# Interface swaps in a minibinder against a Prevotellaceae demethylase

The target was a demethylase from Prevotellaceae, possibly a single domain of it.

Target sequence: METVENEKGFRVLKIDRTELLSKTARFGAVGVCDRCGHTPHTGYYVAVLNYWLCPACFRNWYQDAEHYEEDLAYEEKKYRSYRKLFTSADQEEQE

Starting binder sequence: GKLNREAKLRLVNLVRRLARMLEIYKSMSIEEVVEYLEEDVRDDVETLSKSDDPEKSLEDAIRRAGVSDKDAKVIKPYILKLLRNN

Predicted starting complex, target first:
Amino acid sequence: METVENEKGFRVLKIDRTELLSKTARFGAVGVCDRCGHTPHTGYYVAVLNYWLCPACFRNWYQDAEHYEEDLAYEEKKYRSYRKLFTSADQEEQE
Amino acid sequence: GKLNREAKLRLVNLVRRLARMLEIYKSMSIEEVVEYLEEDVRDDVETLSKSDDPEKSLEDAIRRAGVSDKDAKVIKPYILKLLRNN
Repeated sequence: METVENEKGFRVLKIDRTELLSKTARFGAVGVCDRCGHTPHTGYYVAVLNYWLCPACFRNWYQDAEHYEEDLAYEEKKYRSYRKLFTSADQEEQE
Repeated sequence: GKLNREAKLRLVNLVRRLARMLEIYKSMSIEEVVEYLEEDVRDDVETLSKSDDPEKSLEDAIRRAGVSDKDAKVIKPYILKLLRNN
């Protein structure tokens, strides 16, 4: 899992399908692109949408996407929750 | 206020996810699917509640999601029920 930097400031995580399924299958994840339904090896979790997208669908969305202030709370909640699912070394976290 | 573009896309995906779950887990009712996805459904219904016309926003999301009429007939009344209780 890797953070994806972008000029628009969206909270985006690059997550391979295998890693996604190993961490989220018990929460109903089926490892498909939430836009097109394909099963890519690599995908992008977009917290503002709560989507996991194949690379093509991510690029298509990003092209016209606007980062609204009214979405920031939703985005941050989903981003924090998603990161926690993939963080296995949290026993010494920043409490 | 009116929902922004990303909020509308979240509602479309909510409908698609519910329909997908109903199709994959044919023995599950809409109530069971919603309970399974409880936090996400609650958050997206909250988004829907901020629309000037939530019923129309939901109808538009269902149309754009392209789900079967069978699934739409199950999903729509249940989400409207949740909205009334929100």

All structures and binding effects described here were predicted by computation, and none was measured.

1. The first mutant, L9M/N13K/R16Y, was predicted to bind far worse than the starting binder. L9 had rested against target L49, and N13 against target D34 and Y51. Removing R16 should have eased repulsion from target R35, although K13 added a positive charge nearby. No reliable complex emerged, so the cause was unresolved.

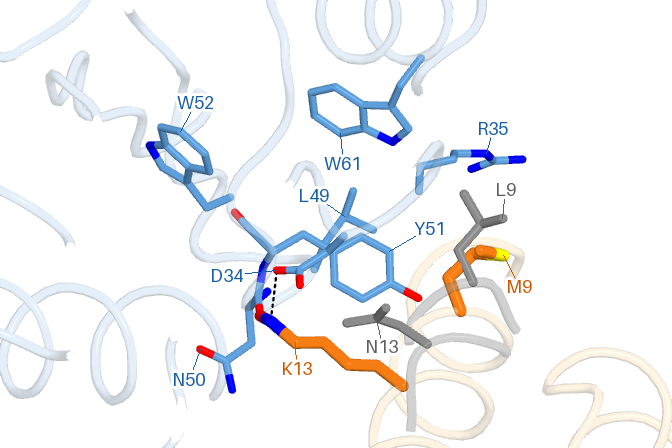
Swaps N13K and L9M near target D34, L49 and Y51, with old side chains gray, new ones orange and target residues blue. Dashes in these pictures mark polar contacts in a single prediction; the discussion ignores those that don't recur across predictions.

2. With E6Q/L9I/N13Y, the modelled interface deteriorated. Q6 exchanged a hydrogen bond to target W61 for one to the E66 backbone and widened its contacts. Y13 moved from target D34 toward R35 and L53. I9 lost its backbone hydrogen bond to target Y51, which binder L14 took up, suggesting that the first helix had shifted.

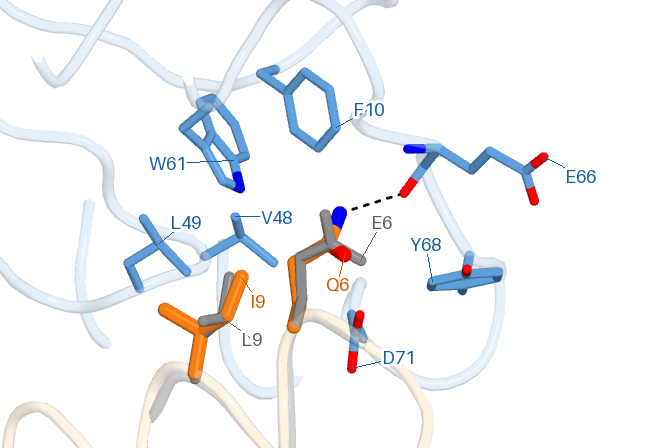
E6Q and L9I beside target V48, L49, W61 and Y68.

3. R5L/E39D/D40N was much less likely to bind, by the model. R5 had hydrogen-bonded to the backbone of target D64, while E39 and D40 had formed salt bridges with target K77 and K78. Losing two charges and shortening a third side chain may have disrupted these links, but the mutant's placement was too uncertain to tell.

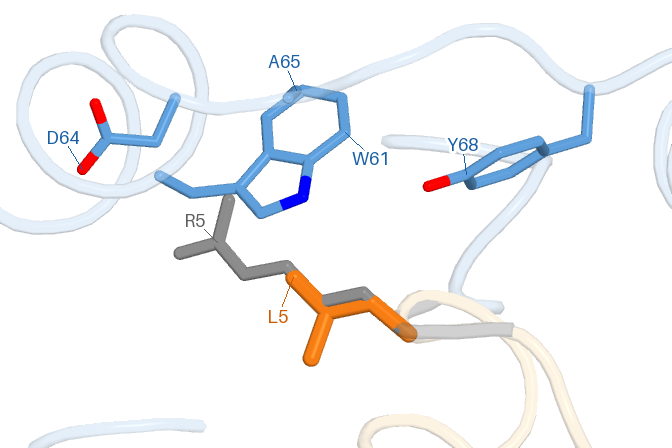
R5L, overlaid on the earlier design's pose, near target W61, D64 and Y68.

4. The R16H/E39A/D43L mutant underperformed badly in silico, and no dependable pose was found. It removed two acids facing target lysines, including D43, which had lain against target Y74 and bridged both K77 and K78. Their loss plausibly outweighed any relief from removing R16 beside target R35.

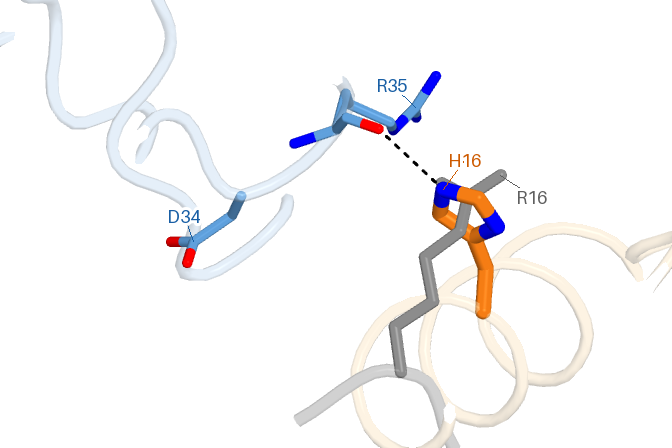
R16H next to target D34 and R35.

5. E6Y/K76Y was predicted to bind better and became the incumbent. E6 had touched target L49 and hydrogen-bonded to W61. Y6 nestled among target V48, L49, W61 and Y68 and hydrogen-bonded to the E66 backbone, while binder R5 gained links to target E66 and Y68. Position 76 made no lasting contact before or after. An aromatic ring filling a largely hydrophobic pocket was thus the likelier explanation, though neither swap was tested alone.

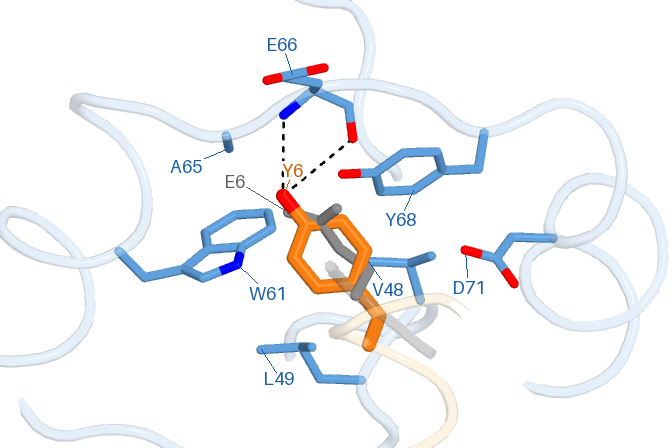
E6Y among target V48, L49, W61, E66 and Y68.

6. Adding R5D/R20A/D44H to the new incumbent gave a far poorer predicted binder, with no trustworthy pose. R5 had paired with target D64 and E66, which an aspartate would be expected to repel. The other swaps removed side chains that had touched target V30 (R20) and hydrogen-bonded to target Y74 (D44).

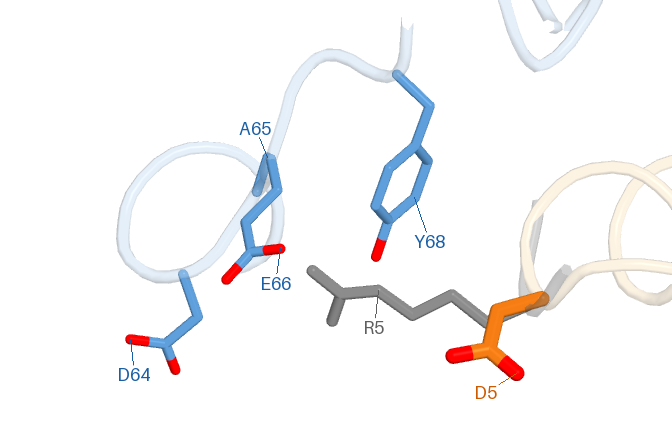
R5D near target D64, E66 and Y68.

7. The modelled interface deteriorated sharply with N4M/L37K. N4 had touched target Y68 and hydrogen-bonded to E70 and D71, whereas nonpolar M4 only leaned on E70. Binder R5 lost several polar links too. A new hydrogen bond from K37 to the target F27 backbone apparently did not compensate.

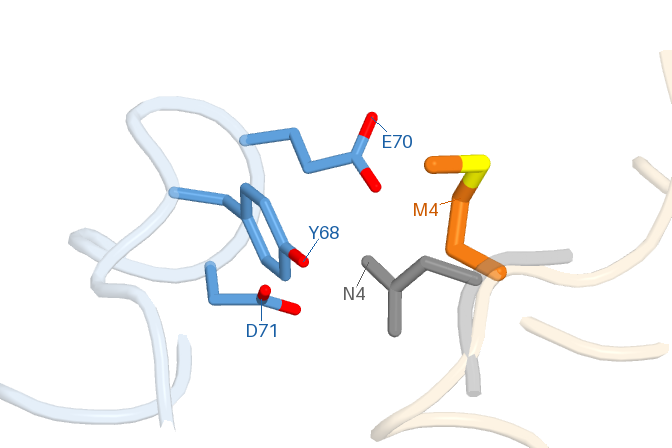
N4M beside target Y68, E70 and D71.

8. N4T/R5K left predicted binding essentially unchanged, and the incumbent stayed. T4 touched target Y68, E70 and D71 and kept a hydrogen bond to D71. K5 retained the salt bridge to target E66 and contact with Y68 but lost D64. Preserving polarity and charge seemed to be enough.

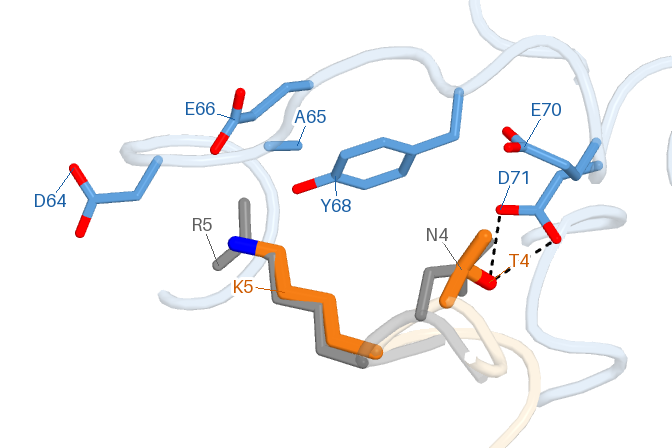
R5K and N4T near target D64, E66, Y68 and D71.

9. I24L/D40E was predicted to bind worse. L24 lost a marginal contact with target V30, and binder R5 lost its salt bridge to target E66. The longer E40 kept both the hydrogen bond to target N50 and the salt bridge to K78, so the contacts offered no clear explanation.

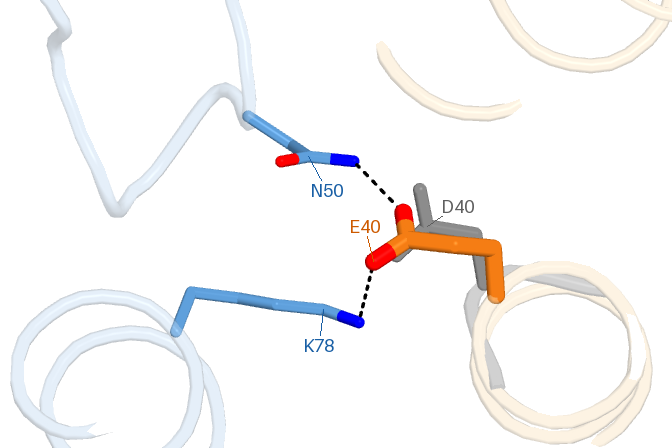
D40E with target N50 and K78.

10. R5Y/D40N/D44E fell far below the incumbent in silico. Y5 held none of the arginine's contacts with target D64, E66 and Y68. Neutral N40 hydrogen-bonded to target N50 and K78 but could not form a salt bridge, while E44 still bonded to target Y74. Binder R10 also lost its salt bridge to target D71, making weaker charge pairing a plausible cause.

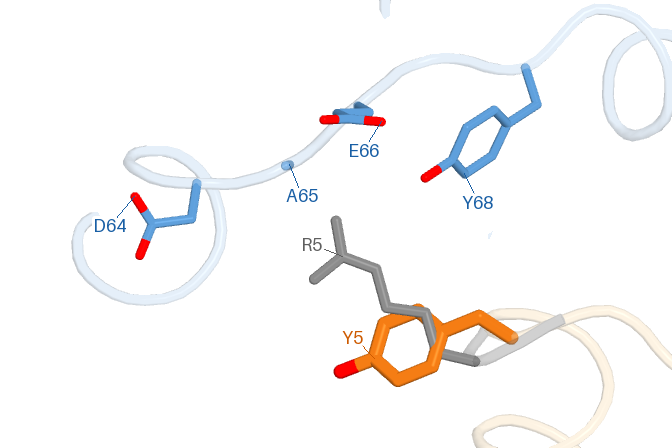
R5Y near target D64, E66 and Y68.

11. By the model, L9A/R10P was far less likely to bind, and its position on the target was uncertain. L9 had lain against target Y51. R10 had hydrogen-bonded to the target V48 backbone, touched L49 and Y74, and paired with D71. Proline could not supply those polar links and probably distorted the helix.

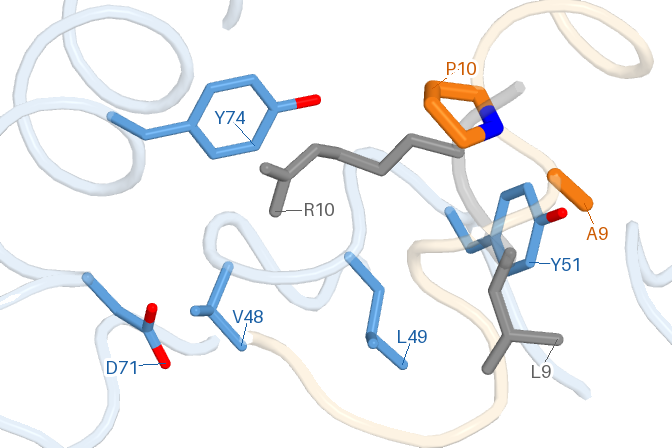
R10P and L9A near target V48, L49, Y51, D71 and Y74.

12. N4Y/Y6F/R20F was a much poorer predicted binder. F6 lacked the hydroxyl that presumably bonded to the target E66 backbone. Bulky rings also replaced N4, beside target E70 and D71, and R20, beside target V30. Without a reliable complex, these effects could not be separated.

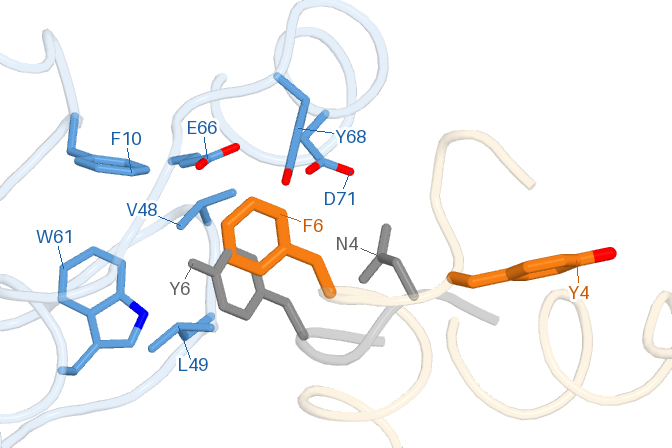
Y6F and N4Y near target L49, W61, E66, Y68 and D71.

13. Swapping in Y6M and N13W made predicted binding much worse. M6 occupied the hydrophobic pocket but lost the hydrogen bond to target E66. W13 spread across target R35, L49, Y51 and L53. As with Y13, the backbone bond from binder L9 to target Y51 vanished and L14 gained one, suggesting that a large ring here displaced the helix.

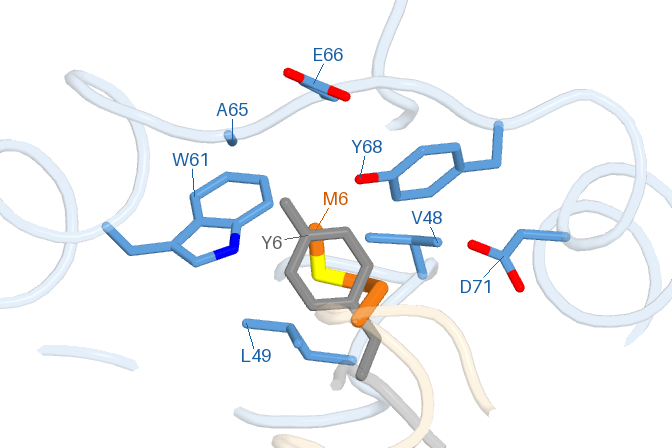
Y6M among target V48, L49, W61, A65 and Y68.

14. Y36W/E39V/D40Y underperformed in silico. W36 only grazed target R26 and F27, as Y36 had. V39 gave up the salt bridge to target K77, and Y40 rested on target N50 without the former hydrogen bond or the bridge to K78. Uncharged side chains appeared to suit this lysine-rich surface poorly.

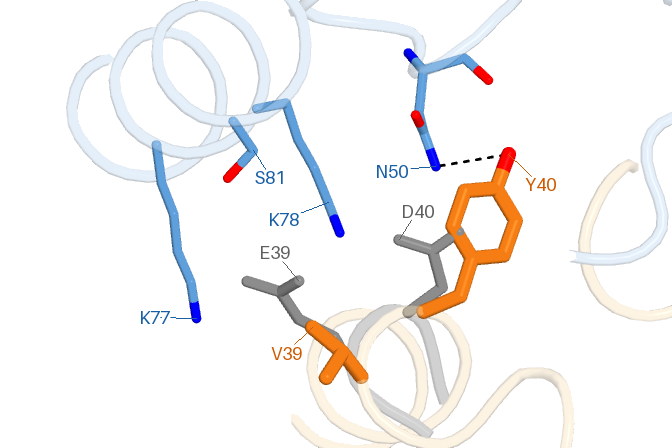
D40Y and E39V near target N50, K77 and K78.

15. For L9P/M21F, the modelled interface deteriorated severely. P9 kept its contacts with target Y51, and F21 lay against target G28 as M21 had. However, binder N4 lost target Y68, and R5 lost its bonds to target D64 and E66. Proline may have bent the start of the helix and dislodged these residues.

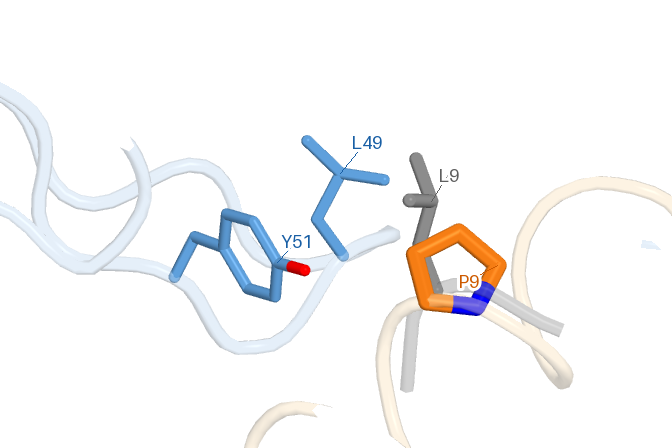
L9P beside target L49 and Y51.

16. N4T/Y6D was less likely to bind, by the model. T4 made the same contacts as in mutant 8, which pointed toward D6. The aspartate hydrogen-bonded to target W61 but lost E66 and Y68, and it placed a negative charge near target D71. Binder R5 also lost several polar links.

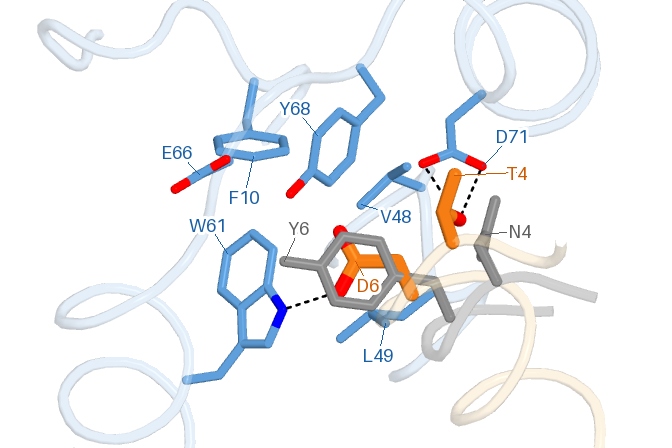
Y6D and N4T near target W61, E66, Y68 and D71.

17. E39D/D69E performed about as well as the incumbent in silico and was not retained. The shorter D39 lost the salt bridge to target K77 and only brushed K78, while binder position 69 remained clear of the interface. That bridge, also absent in mutant 8, therefore seemed dispensable.

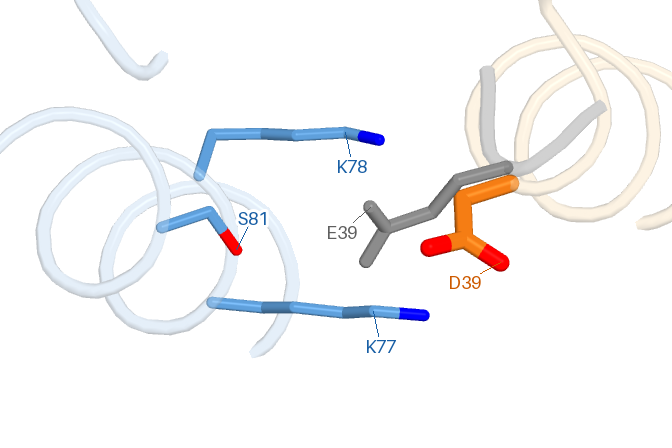
E39D near target K77, K78 and S81.

18. N4T/I24M/Y36R was predicted to bind better and replaced the incumbent. T4 again touched target Y68, E70 and D71, and binder Y6 gained contact with D71. M24 settled against target V30, which I24 had only skimmed, while R36 stayed peripheral. Fuller packing at V30 may have helped, but no swap was isolated.

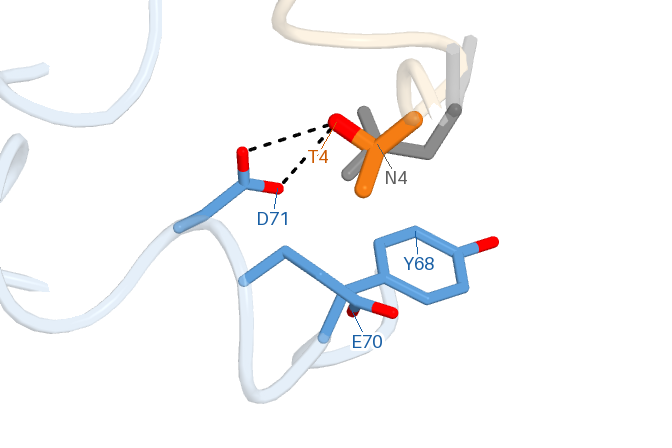
N4T beside target Y68, E70 and D71.

Mutant 18 was the best design overall, carrying N4T, E6Y, I24M, Y36R and K76Y. It had a confidently modelled interface and was predicted to bind far better than the starting binder.

Final binder sequence: GKLTRYAKLRLVNLVRRLARMLEMYKSMSIEEVVERLEEDVRDDVETLSKSDDPEKSLEDAIRRAGVSDKDAKVIYPYILKLLRNN

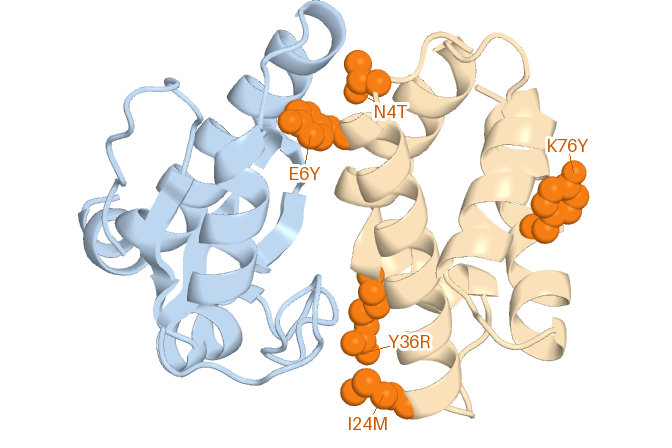
The final complex, with the target pale blue, the binder pale orange and side chains that differ from the start as orange spheres.

Most swaps were judged in combination, so the preferences below remain inferences. On the binder's first helix, the predictions favored tyrosine at position 6, filling the pocket of target V48, L49, W61 and Y68 while hydrogen-bonding to the E66 backbone. Around it, they favored a small polar residue at 4 for target D71, arginine or lysine at 5 for the acidic D64–E66 stretch, and arginine at 10 for target V48 and D71. L9 and N13 suited target Y51, and methionine at 24 may suit target V30.

On the second helix, the predictions favored keeping aspartates at 40, 43 and 44, facing target N50, Y74, K77 and K78, while positions 36 and 39 looked more tolerant. They argued against proline in the first helix, large rings at 13, acids at 5 or 6, bulky side chains at 4, and removing the charge at 5 or 40.